# Designing a minibinder for a LytR C-terminal domain

A leucine, flanked by a glycine and an isoleucine, lies in a loop of the LytR C-terminal domain-containing protein from Rhodococcus. This protein is the target of an 87-residue helical minibinder. All structures and outcomes here come from computer prediction, and none has been confirmed by experiment.

Target sequence: STSSLTGLAPASAAPVRVFNNSEVAGLAAQTASLLEDDGFTISETGNYSDGLIATTSVFYGTGRGEQETAEAVAAALGVTAQPRFAGIADSSPGVIVIVTSQ

Starting binder: SEEELRERYRVLEEMLERMLERVERAGEGQENSEFFLRQALEIIRRAKRNPAGMSRRRFRRLVRSILRKVPGLSPEEARELEERFLQ

The predicted pose of the binder on its target:
């Protein structure tokens, strides 16, 4: 990766939270490490157990810089960014990445 | 058998489609159920397009996820999921 002074993370980037929705241990941590190499700040890793995600996805809320950051994260991962769905709408601030092995 | 597994996927898809129609007609307040059902249907439809991805283990996991996580399942729907699909 080109993570030294990467242009992928905006100057005022929102923090990124990464959650695993798969049976593969460590997938959120792996993804977080890749994003850190690209210059993103990871504020949390964990599991998303409350639902089912068909495809690795990046979600933004209404906080400052979240949409711009989510679009950059999605580009880094080769996926799409989209608004938070209702089940995570009230989650803590930051870009939410839910990774899956589906 | 492979044919039996394929049939189970088809029947589950039909059941989820009926559930999604009901949720869509209910409208406001059903966004979590709608989102979940669309994700489950995408998984099923992907497996139908690529049958090598079908497995009894994945099928059972999906059914259990529906039972645990979809709000508003009718008692009939929950019993059908358990009895027809988790055997």

At the start, the binder's helix 2 lies along the target loop around L52 and reaches target F85 to G87, while helix 3 meets target E23, D50 and G51. Each round edits the parent, the best design so far.

Round 1. A40G/R57E alters A40 in helix 2, which grazes target L52, and R57 in helix 3, which has no steady contact. Carrying both edits, the binder is predicted to attach much more firmly, and it becomes the parent. G40 makes no steady contact, and E57 rests against target E23 despite their like charges. Binder F36 gains packing on target I53, R58 on L52, and R61 bonds to the target's N21 backbone, while binder Q39 leaves L52. Losing a methyl group may let the helices settle around the loop, but neither edit is tested alone.

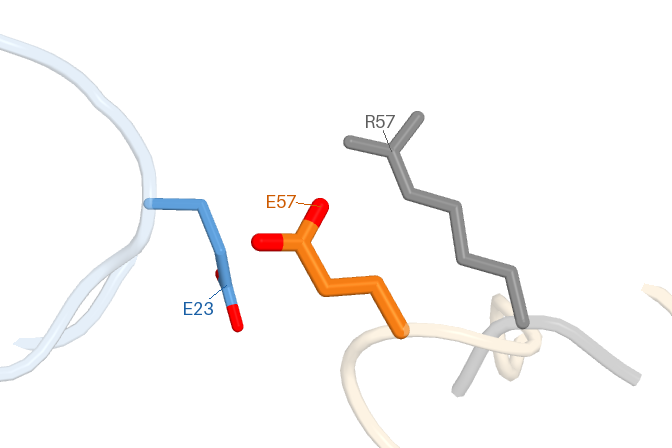
R57E beside target E23, with the old side chain gray, the new one orange and target residues blue. Throughout, dashed lines are the polar contacts of just the one model drawn; the description keeps to bonds found in a majority of the models.

Round 2. F35L/K69T replaces F35 in helix 2, packed on target I53, F59 and F85, and K69 in helix 3, packed on target D50. Predicted binding under these edits is severely impaired, and the parent stays. No reliable binding arrangement emerges. Leucine may be too small for the hydrophobic patch, or threonine too short to reach D50.

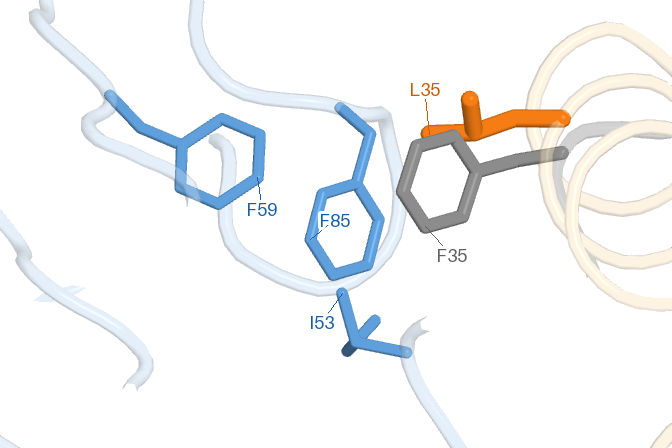
F35L with target I53, F59 and F85, the variant overlaid on the parent's pose.

Round 3. R61H changes a helix 3 arginine that bonds to the target's N21 backbone, packs on E23 and L52, and forms a salt bridge with E23. When it is introduced, modelled binding declines, so the edit is dropped. H61 keeps only L52, and binder F36, R58 and S65 lose packing, although binder L62 gains some on L52. Shorter and mostly uncharged, histidine probably cannot serve the acidic loop around E23.

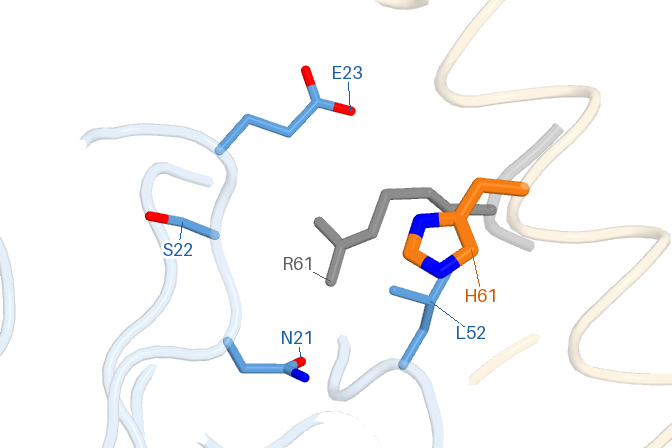
R61H with target N21, S22, E23 and L52.

Round 4. E57R/R61Y restores arginine at position 57, where glutamate touches target E23, and removes R61's links to target N21 and E23. Owing to the pair, the modelled complex weakens, and the parent is retained. R57 only brushes E23, while Y61 packs on L52 and bonds to the target's S49 backbone. A positive charge at 57 apparently does not substitute for one at 61.

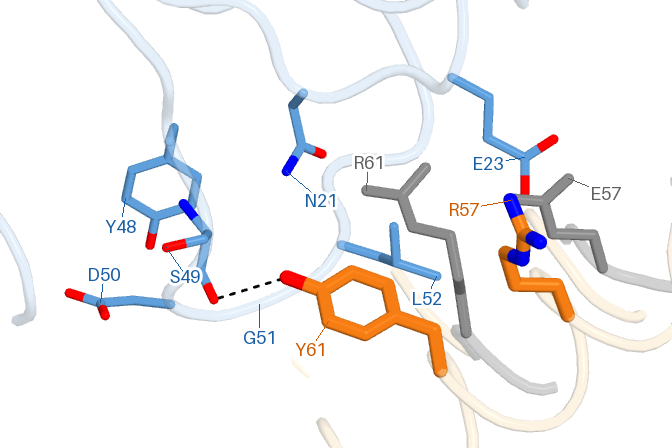
E57R/R61Y with target N21, E23 and Y48 through L52.

Round 5. R68K/S74T changes R68 in helix 3, hydrogen-bonded to the backbone of target S49 and D50, and S74, a loop residue with no steady contact. These edits have little effect on predicted binding and are not kept. K68 packs on D50 and forms a salt bridge with it, while T74 stays clear. One polar interaction seems to replace another of similar worth.

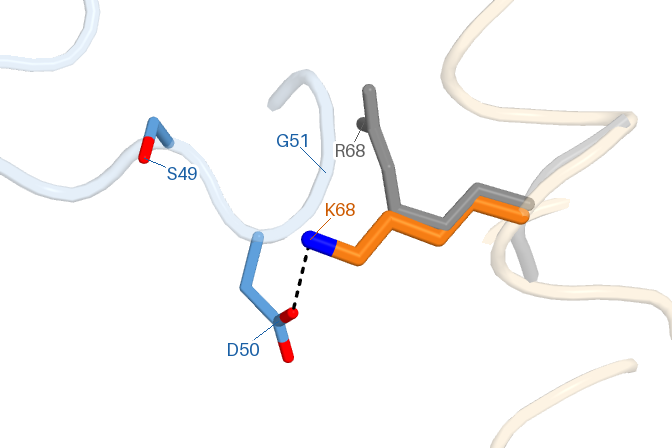
R68K with target S49, D50 and G51.

Round 6. I43K/E57N replaces I43 in helix 2, packed on target L52 and A54, and E57, next to target E23. Carrying these edits, the binder is expected to attach far less firmly, and the parent stands. The variant finds no dependable placement. Forcing a charge against nonpolar side chains is a plausible cause, though N57 may contribute.

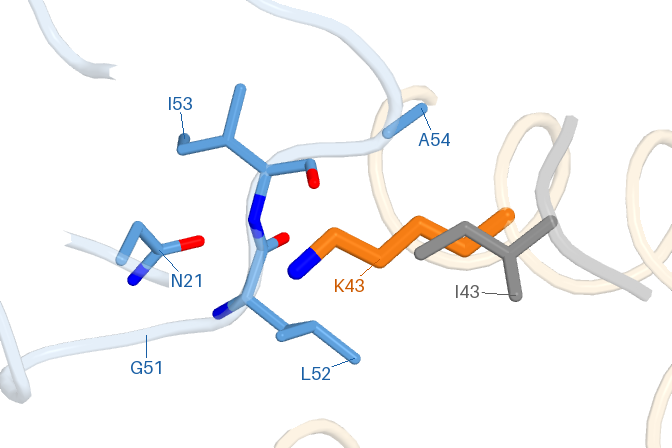
I43K with target N21 and G51 through A54, the variant overlaid on the parent's pose.

Round 7. R46L/R58H changes R46 in helix 2, bonded to the target's A54 backbone, and R58 in helix 3, packed on target L52 and Q102. Computed binding under this pair is impaired, so it is discarded. The binder docks differently: L46 meets target V24 and Q102, while H58 bonds to target T31 and packs on L77 and V99. One or both arginines may help fix the original orientation.

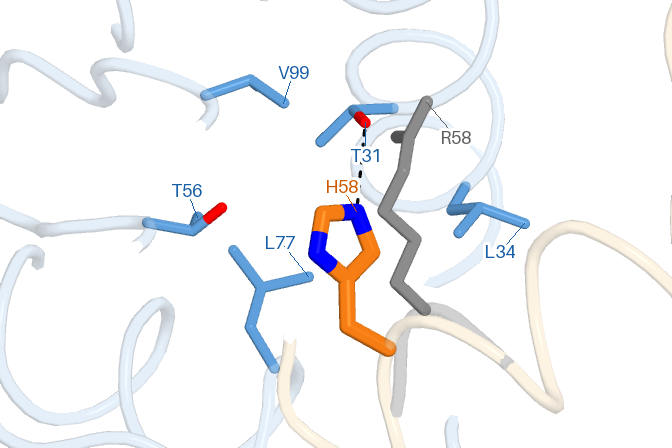
R58H with target T31, L34, T56, L77 and V99, the parent overlaid on the variant's pose.

Round 8. K69Q changes the helix 3 lysine that packs on target D50. When it is introduced, predicted binding improves, and the variant becomes the parent. Q69 keeps the packing and adds a hydrogen bond to the D50 backbone. The lysine formed no salt bridge there, so a neutral amide that engages the backbone is probably more useful than the charge.

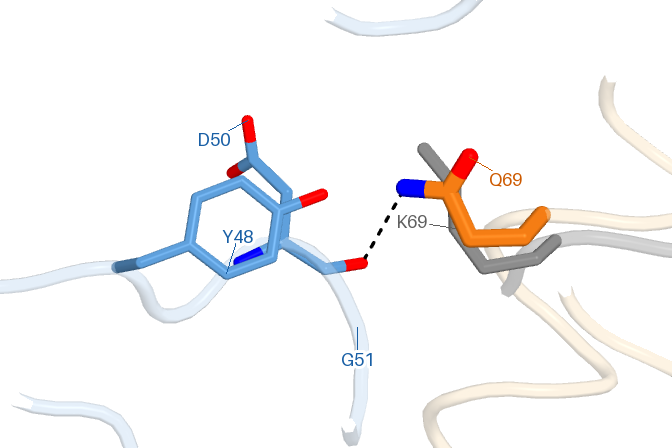
K69Q with target Y48, D50 and G51.

Round 9. L5R/V11A alters two helix 1 residues, neither in steady contact with the target. The modelled complex stays about as stable as before, and the parent is unchanged. R5 and A11 also stay off the target, which likely explains the tolerance.

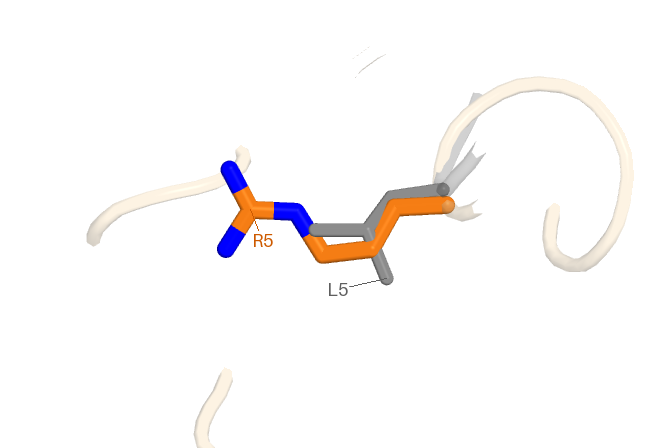
L5R, with no target residue near enough to draw.

Round 10. E42Y/R61T replaces E42 in helix 2, packed on target A54, and R61, which packs on target L52 and pairs with E23. Introduced together, they impair predicted binding and are dropped. Y42 packs on A54 and T55, but binder R46 loses its bond to T55, and T61 reaches only L52. The missing charge at 61 fits rounds 3 and 4, although the tyrosine may also cost something.

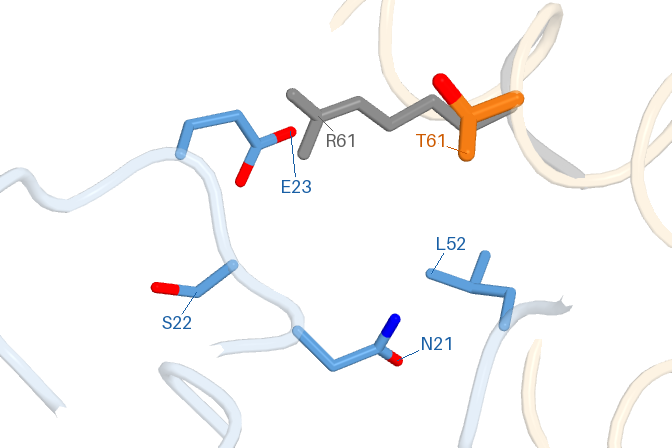
R61T with target N21, S22, E23 and L52.

Round 11. V63I/P71K changes V63 in helix 3 and P71 in the following loop, neither steadily touching the target. Carrying both, the binder is predicted to attach more firmly, and it becomes the parent. Neither I63 nor K71 makes a steady contact, so the contacts do not explain the gain. An effect on the binder's own fold is possible.

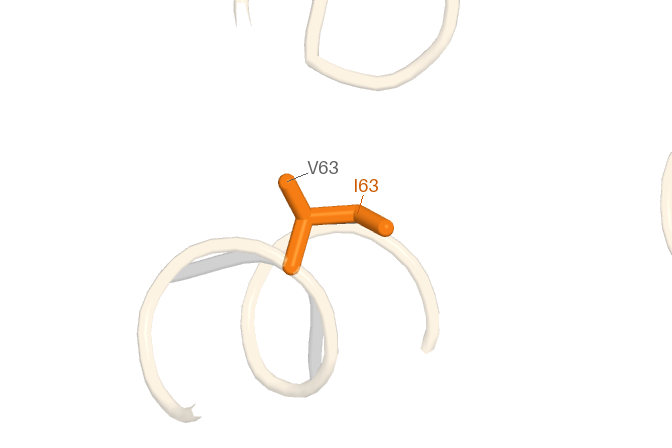
V63I, with no target residue near enough to draw.

Round 12. N32V/R46Q edits helix 2, where N32 bonds to the target's G87 backbone and R46 to the A54 backbone and T55. Modelled binding under these edits is impaired, and the parent stays. V32 merely packs on target A86 and G87, Q46 has no steady contact, and binder F36 slips off target I53 and F85. The lost hydrogen bonds may have pinned down both ends of this contact surface.

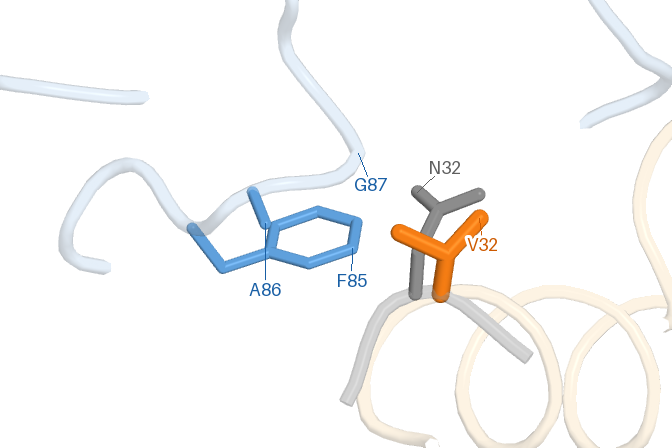
N32V with target F85, A86 and G87.

Round 13. Q39V/L62E replaces Q39 in helix 2, bonded to the target's A54 backbone, and L62 in helix 3, which grazes target L52. When they are introduced, predicted binding declines sharply, and both are rejected. No trustworthy pose results. Valine's side chain cannot form the hydrogen bond, and glutamate brings a charge near L52; either could be responsible.

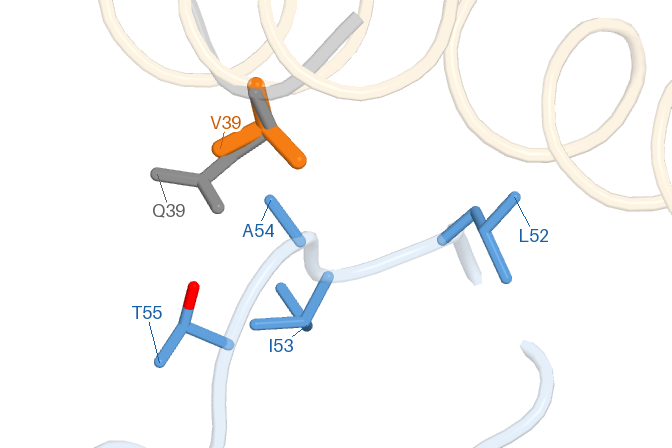
Q39V with target L52 through T55, the variant overlaid on the parent's pose.

Round 14. E42T/R61K changes E42, which packs on target A54 and bonds to T55, and R61, which in this parent bonds to the target's N21 backbone and packs on L52. The computed complex holds about as well as before, and the parent is kept. T42 retains the A54 packing, and K61 trades arginine's contacts for a salt bridge with target E23. Unlike histidine, tyrosine and threonine, lysine is both long and positive, which may be what this position needs.

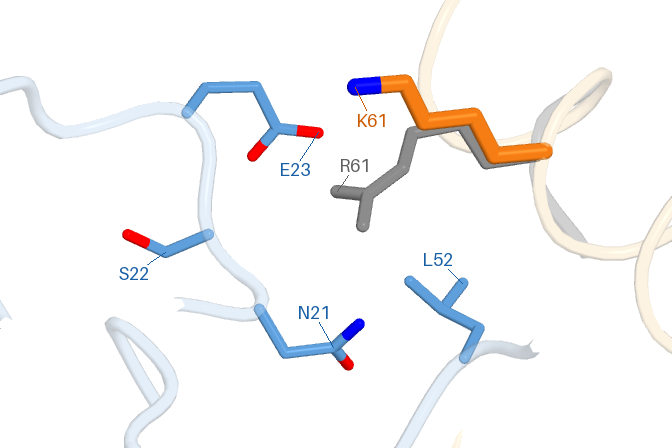
R61K with target N21, S22, E23 and L52.

Round 15. Q39F changes only the glutamine bonded to the target's A54 backbone. This edit greatly impairs predicted binding and is discarded. The binder has no convincing placement. Since designs with either a small or a large nonpolar residue here fare badly, the hydrogen bond probably matters, and the ring may also crowd the loop.

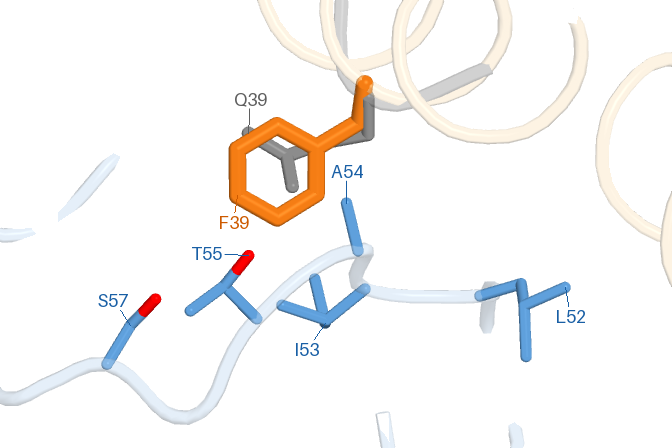
Q39F with target L52 through T55 and S57, the variant overlaid on the parent's pose.

Round 16. F36V shortens a helix 2 residue packed on target G51, I53 and F85. Carrying it, the binder is expected to attach far less firmly, and the parent remains. V36 makes no steady contact. Binder R61 loses its bond to target N21 and binder S65 its hold on L52, although binder R68 gains a bond to the D50 backbone. The ring appears to fill a space that helps seat both helices.

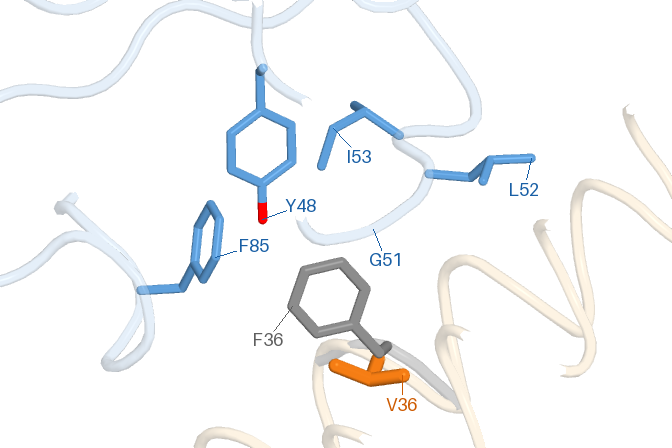
F36V with target Y48, G51, L52, I53 and F85.

The best design is that of round 11, carrying A40G/R57E/V63I/K69Q/P71K. Its interface is modelled with confidence, and it is predicted to bind far better than the starting binder.

Final binder: SEEELRERYRVLEEMLERMLERVERAGEGQENSEFFLRQGLEIIRRAKRNPAGMSRERFRRLIRSILRQVKGLSPEEARELEERFLQ

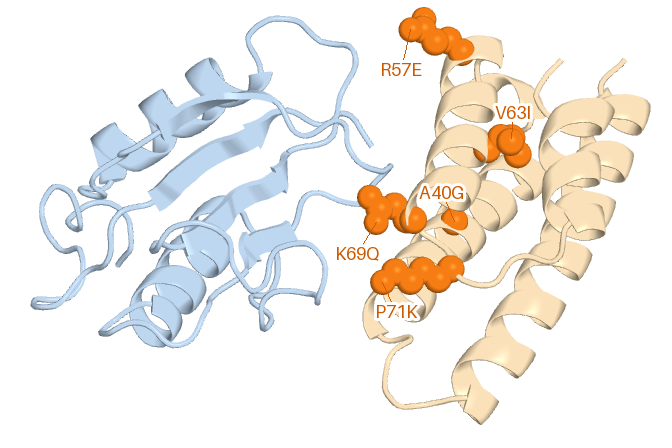
The final complex, with the target pale blue, the binder pale orange and the side chains that differ from the start as orange spheres.

The predictions favor a binder that covers the target's hydrophobic residues and hydrogen-bonds to the backbone of its D50 to T55 loop. On helix 2, they favor F35 and F36 against target I53 and F85, nonpolar I43 against L52 and A54, and Q39 bonded to the A54 backbone, with N32 and R46 as polar anchors at either end. On helix 3, they favor a long positive side chain at 61 near target N21 and E23, R58 and S65 against L52, and arginine or lysine at 68 with glutamine at 69 beside D50.

Single edits give the clearest support, for F36, Q39, R61 and Q69; the other preferences rest on paired edits or contacts alone. The predictions argue against shrinking the aromatic residues, placing charge at 43 or 62 beside target L52, removing the positive charge at 61, and exchanging backbone hydrogen bonds for nonpolar bulk.